Biochemist: The site on this tail terminator from Corynebacterium lizhenjunii mixes greasy side chains with acidic and other polar groups. How does a nanobody cover the former without stripping the latter of water and leaving them unpaired?

The target sequence is MITAIEIVQAGLDGLVHVPVTHHVPRVRPERFVRVDQGPPREITPVADQALVIIQVYAPDDAAGEEWAIETSGLIHGALAHRWFEMGERVFGWEVSQGPHPFPDPDVPDCVRWQLSGTLLFSPTSAG

The starting nanobody, numbered sequentially, is QVQLQESGGGLVQAGGSLRLSCAASGRTSSIEVMGWFRQAPGKEREFVAAIIFIKGRTYDADSVKGRFAISRDNAKNTVYLQMNSLKPEDTAVYYCAASSNPFELFRGSPSAYWGQGTQVTVSS

Computed backbone of the complex, before any changes:
Amino acid sequence: MITAIEIVQAGLDGLVHVPVTHHVPRVRPERFVRVDQGPPREITPVADQALVIIQVYAPDDAAGEEWAIETSGLIHGALAHRWFEMGERVFGWEVSQGPHPFPDPDVPDCVRWQLSGTLLFSPTSAG
Amino acid sequence: QVQLQESGGGLVQAGGSLRLSCAASGRTSSIEVMGWFRQAPGKEREFVAAIIFIKGRTYDADSVKGRFAISRDNAKNTVYLQMNSLKPEDTAVYYCAASSNPFELFRGSPSAYWGQGTQVTVSS
Repeated sequence: MITAIEIVQAGLDGLVHVPVTHHVPRVRPERFVRVDQGPPREITPVADQALVIIQVYAPDDAAGEEWAIETSGLIHGALAHRWFEMGERVFGWEVSQGPHPFPDPDVPDCVRWQLSGTLLFSPTSAG
Repeated sequence: QVQLQESGGGLVQAGGSLRLSCAASGRTSSIEVMGWFRQAPGKEREFVAAIIFIKGRTYDADSVKGRFAISRDNAKNTVYLQMNSLKPEDTAVYYCAASSNPFELFRGSPSAYWGQGTQVTVSS
């Protein structure tokens, strides 16, 4: 079984050049992407859907915010228009919320930009 | 509007083979995914197989994996379901479905395009 988080992490690894994590790391990079999900729902025996939340963290300065905006836009465009390039287990992406600022009160020295959507995917191993 | 026509159903002995066809006509340029569902008497309709047109990716239900194969003729807007090693539990009405939206197809949504179905009966 593979999770929506793992699928999206794998797909983003080739797209962005910063760490892509599930949790905020204890030793935080200056820039990173966080992936989270809601509960999966089985649609067919071979297809699940789940809400996926993607958060882009950068330093709270002009360069960091510009980078966060660009990076969240890049991720958004890839999922909205090229979801089929995110991996063979991805069957579709429905945008929920496009990139928007969403501060993290636990990390006040960073800007955070968020986007979300529903991933349609195969949770089972090929074969 | 898209119309789907299934063909190739019939009566076959267990262990036999059938090939189902589904031809799409009408405004077909927006179709991005096609597939097959089946419904046995007294049971819910269930997913069988699908092909997503981008990169030709195919997906099969576990119950038919290794026995059934979905394929597509790009030039004819036709998909096929090759059914081998048929079992009595494969007896059902088989429905073709098509959509511009993979979510609609995999959900079995009424908003997808549906054929009228073709009967497959497997005798022991």

Structural biologist: Every structure and outcome here is computed, and none is measured. The starting nanobody has no reliable pose, and each candidate is compared with the baseline, the best design so far.

Biochemist: Is R107->F, in the binder's CDR3, harmful or helpful to the complex?

Structural biologist: Harmful, by prediction. An aromatic ring replaces a positive charge, but neither version docks convincingly, so contacts cannot explain it.

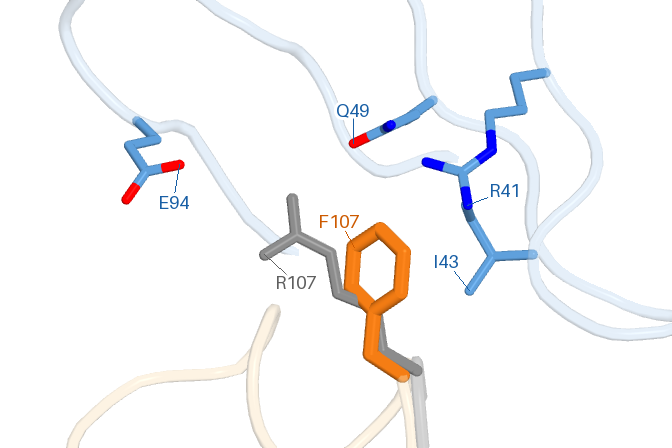
R107->F near target I43, Q49 and E94, with the old side chain gray, the new one orange and target residues blue. Dashes in these pictures mark polar contacts in a single prediction; the description keeps to bonds found in a majority of the models.

Biochemist: How does R107->T change binding?

Structural biologist: It erodes predicted binding. Threonine lacks arginine's reach and charge, though without a pose I cannot say which matters.

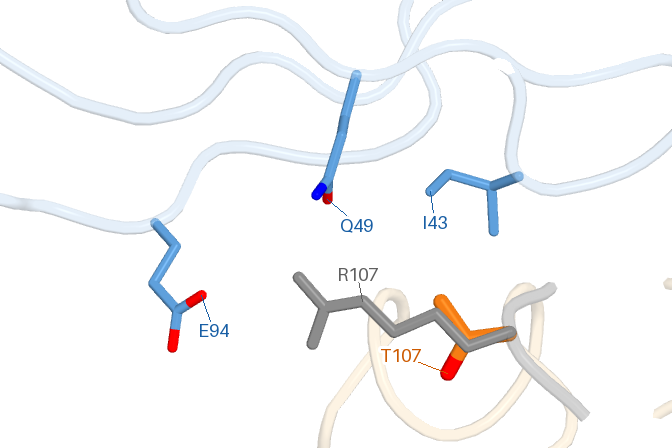
R107->T beside target I43, Q49 and E94.

Biochemist: Does I52->K in CDR2, together with R107->K, gain or lose affinity?

Structural biologist: It loses affinity in the model. Position 107 stays positive and a hydrophobic residue becomes charged, but the placement remains uncertain and the effects are inseparable.

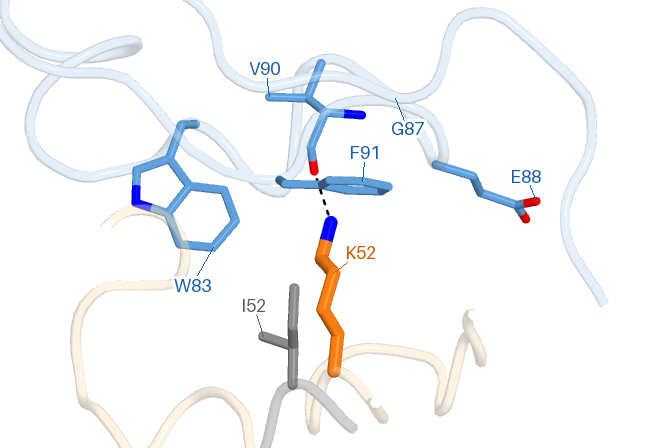
I52->K with target W83, E88 and F91.

Biochemist: Does K55->Q, in CDR2, help or harm?

Structural biologist: Neither; it is predicted to be roughly neutral. Trading the charge for an amide still gives no dependable pose.

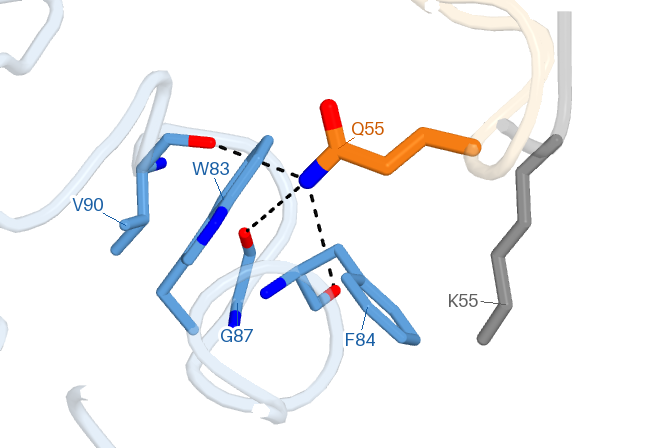
K55->Q near target W83, F84, G87 and V90.

Biochemist: What does P102->T, in CDR3, do to binding?

Structural biologist: It boosts predicted binding and becomes the baseline. A credible pose emerges, with T102 against target W83 and hydrogen-bonded to the backbone of target F91. Unlike proline, threonine has a hydroxyl and a backbone NH to offer, and it may also free the loop.

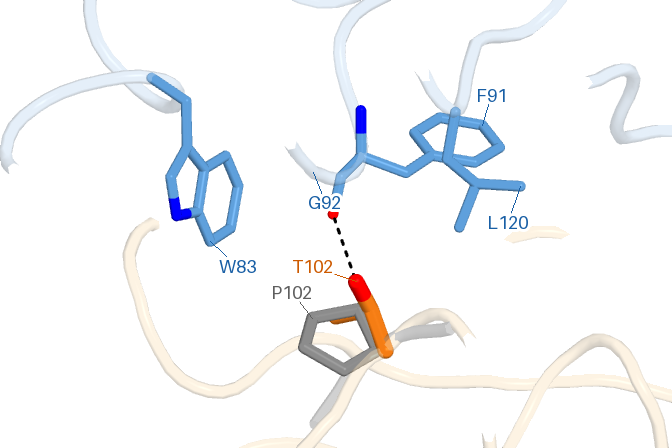
P102->T with target W83, F91 and G92.

Biochemist: Is affinity gained or lost with K55->Y?

Structural biologist: Gained, by a large computed margin, so this is carried forward. Lysine only grazes target F84. Tyrosine rests against target W83, F84 and E88 and hydrogen-bonds to the backbone of F84, G87 and V90. Its ring plausibly covers the helix aromatics while its hydroxyl satisfies the nearby main chain. Binder F47 also picks up target P45, and binder Y59 and F106 reach V46.

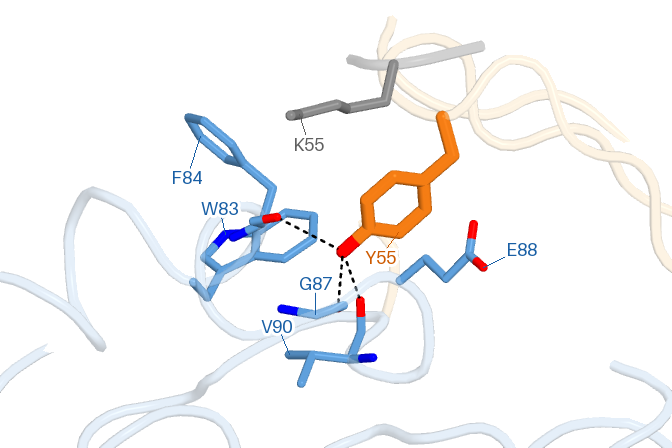
K55->Y among target W83, F84, G87, E88 and V90.

Biochemist: Is Y55->F helpful or harmful?

Structural biologist: Very harmful, the predictions say. Phenylalanine retains only the contact with target F84, the backbone hydrogen bonds vanish, and binder F106 leaves target V46. Since only the hydroxyl is removed, I infer that it anchors the ring.

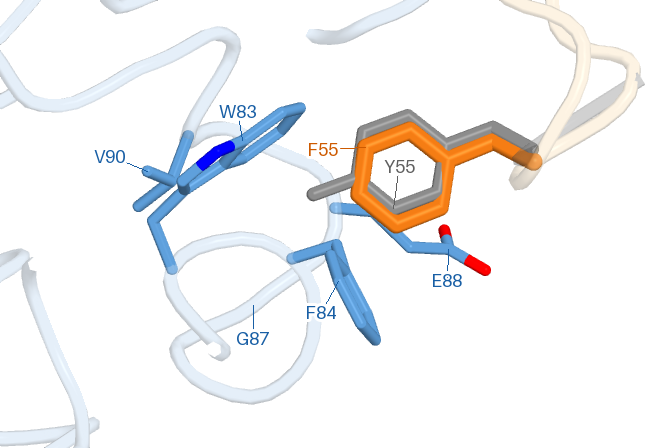
Y55->F beside target W83, F84, G87 and V90.

Biochemist: How does R107->Q affect binding?

Structural biologist: It weakens modelled binding. Arginine lies against target I43, hydrogen-bonds to Q49 and forms a salt bridge with E94. Glutamine keeps I43 and Q49 but cannot make the ion pair, a likely cause. Binder F47 also loses target P45, and binder F103 loses L119.

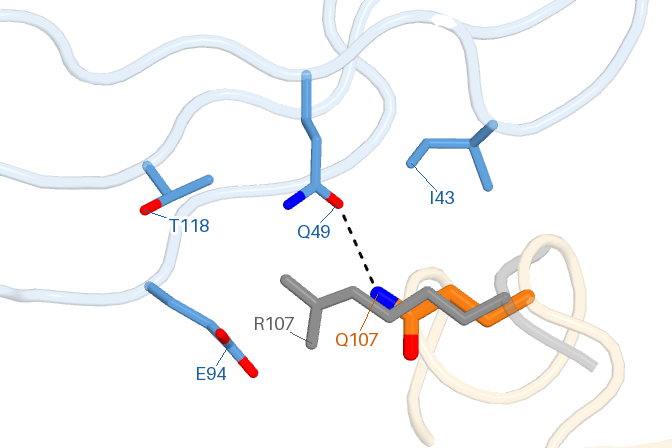
R107->Q with target I43, Q49 and E94.

Biochemist: Do I52->L and Y55->H together gain or lose affinity?

Structural biologist: They lose a great deal of predicted affinity. Residue 52 shifts from target F91 to W83, and histidine keeps only F84, perhaps being too short to reach the backbone. Binder R57's salt bridge to target E88 goes, as do the P45 and L119 contacts. The histidine resembles Y55->F, but leucine may share the cost.

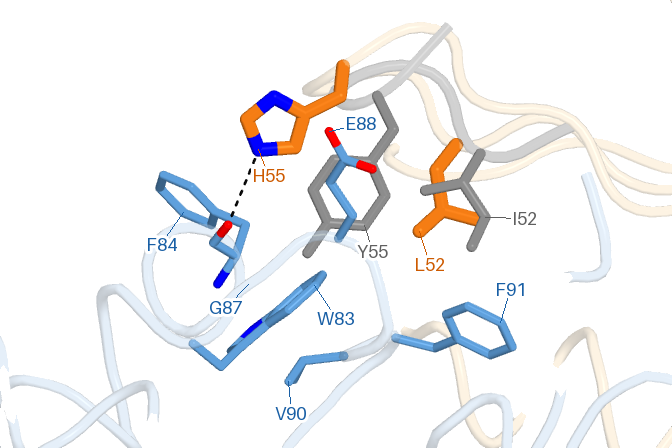
Y55->H and I52->L near target W83, F84, E88 and F91.

Biochemist: Does Y59->H in CDR2, with F106->R in CDR3, harm or help?

Structural biologist: It does great harm in the model, and the pose becomes unreliable. In the baseline, Y59 touches target V46, F91 and G127, while F106 sits among T44, V46, A47, F91 and L120. That largely nonpolar patch should suit arginine poorly, although neither mutation is isolated.

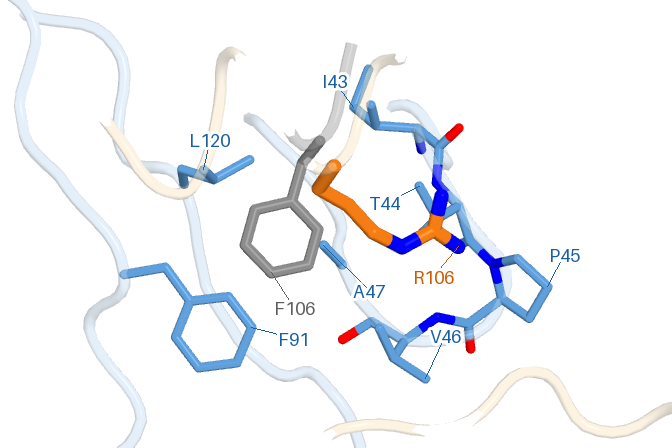
F106->R, laid onto the earlier design's pose, with target T44, V46, A47, F91 and L120.

Biochemist: What happens to binding with Y55->L and T102->P?

Structural biologist: Predicted binding falls sharply. Leucine merely brushes target F84, E88, V90 and F91. Proline contacts target W83 and F91 but lacks threonine's hydrogen bond, and binder F47 and F106 lose P45 and V46 respectively. Both positions give up backbone hydrogen bonds, which nonpolar contact apparently cannot replace.

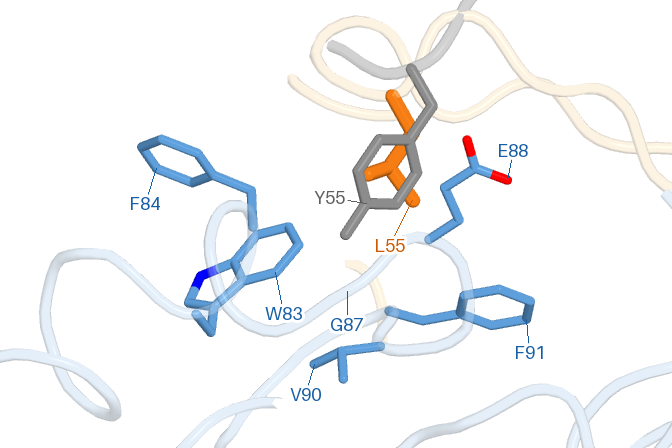
Y55->L with target F84, E88, V90 and F91.

Biochemist: Does the candidate with R57->Y in CDR2 and F106->Y gain or lose affinity?

Structural biologist: It is expected to lose heavily, and no trustworthy pose remains. Tyrosine at 57 cannot reproduce the salt bridge with target E88, and at 106 it brings a hydroxyl to a greasy patch. Either could be responsible.

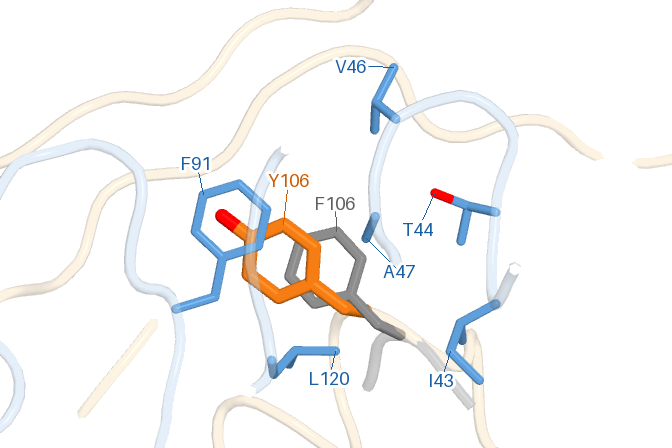
F106->Y near target V46, A47, F91 and L120.

Biochemist: Is I52->L, paired with F103->K in CDR3, harmful or helpful?

Structural biologist: Strongly harmful by computation, with no convincing placement. In the baseline, I52 meets target F91, and F103 lies across the strands at G92, W93, E94, T118, L119 and L120. Glycine's missing side chain probably leaves room for a flat ring, which lysine would replace badly despite the nearby E94. The leucine's share is unknown.

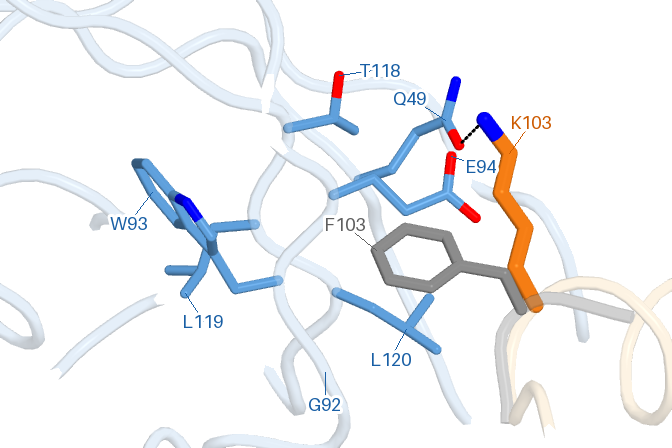
F103->K over target G92, W93, E94, T118 and L120.

Biochemist: How do R57->K and F103->L alter binding?

Structural biologist: They severely erode predicted binding, leaving the pose unresolved. Lysine preserves the charge that pairs with target E88, whereas leucine gives up the broad ring lying on the strands. I suspect the leucine, though this pair cannot prove it.

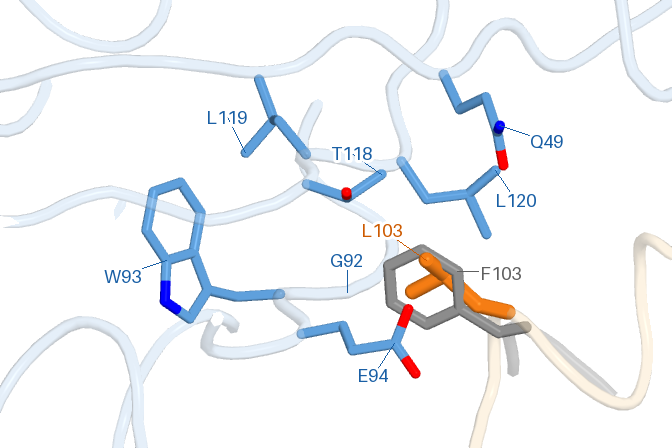
F103->L over target G92, W93, T118 and L120.

Biochemist: With R57->S and R107->M, does affinity rise or fall?

Structural biologist: It falls in the model. Serine hydrogen-bonds to target E88 in place of the salt bridge, and methionine keeps I43 but loses Q49 and E94. Binder Y55 gains contact with target G87, while the P45 and L119 contacts go. The pose survives without either ion pair, so they seem to reinforce it without being indispensable.

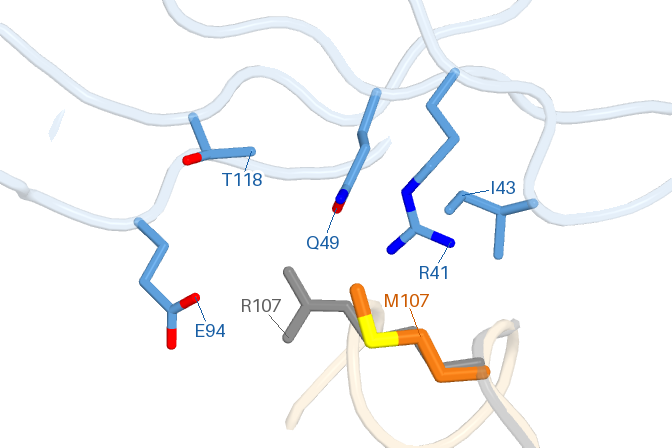
R107->M beside target I43, Q49 and E94.

Biochemist: Does M34->S in CDR1, with R57->K, help or harm?

Structural biologist: It helps, by prediction, and both mutations are kept. Residue 34 has no persistent target contact before or after, lysine retains the salt bridge to target E88, and binder Y55 now also rests on target V90. These contacts do not establish which mutation helps. Lysine's fit here does strengthen my suspicion of F103->L.

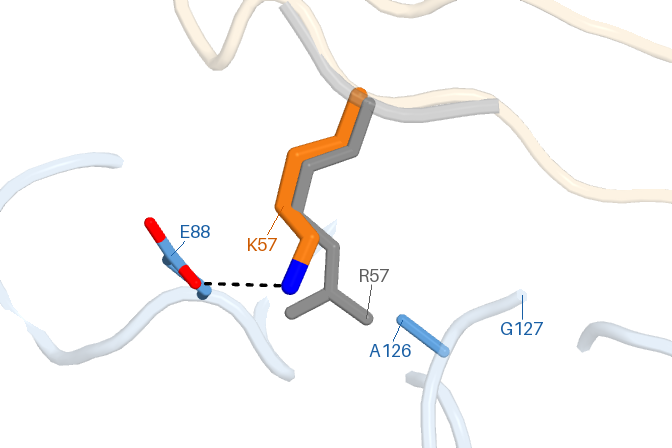
R57->K with target E88, A126 and G127.

Biochemist: Which design comes out best overall?

Structural biologist: That one, carrying M34->S, K55->Y, R57->K and P102->T. Its predicted binding is far better than the starting nanobody's, and its interface is modelled with confidence.

Its sequence is QVQLQESGGGLVQAGGSLRLSCAASGRTSSIEVSGWFRQAPGKEREFVAAIIFIYGKTYDADSVKGRFAISRDNAKNTVYLQMNSLKPEDTAVYYCAASSNTFELFRGSPSAYWGQGTQVTVSS

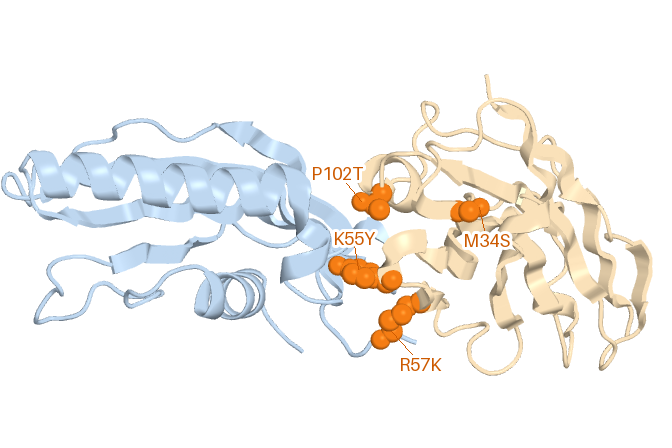
The whole final complex, with the target pale blue, the binder pale orange and side chains that differ from the start as orange spheres.

Biochemist: So what does this target want from a binder?

Structural biologist: The predictions favor hydrophobic cover anchored by hydrogen bonds to the target's backbone. The clearest preferences are tyrosine at binder 55, beside target W83 and F84, and threonine at 102, bonded to F91.

They also favor keeping binder F103 on the strands around target G92 and F106 on the V46, F91 and L120 patch, though both are only altered alongside other mutations. Binder F47, I52, I54 and Y59 add nonpolar contact, and framework K65 hydrogen-bonds to the backbone of target G127. Positive charges suit the glutamates: arginine at 107 for target E94, and lysine or arginine at 57 for E88.

They argue against removing the hydroxyl at 55, proline at 102 and neutral residues at 107, and more tentatively against replacing either CDR3 phenylalanine at 103 or 106, even with something similar.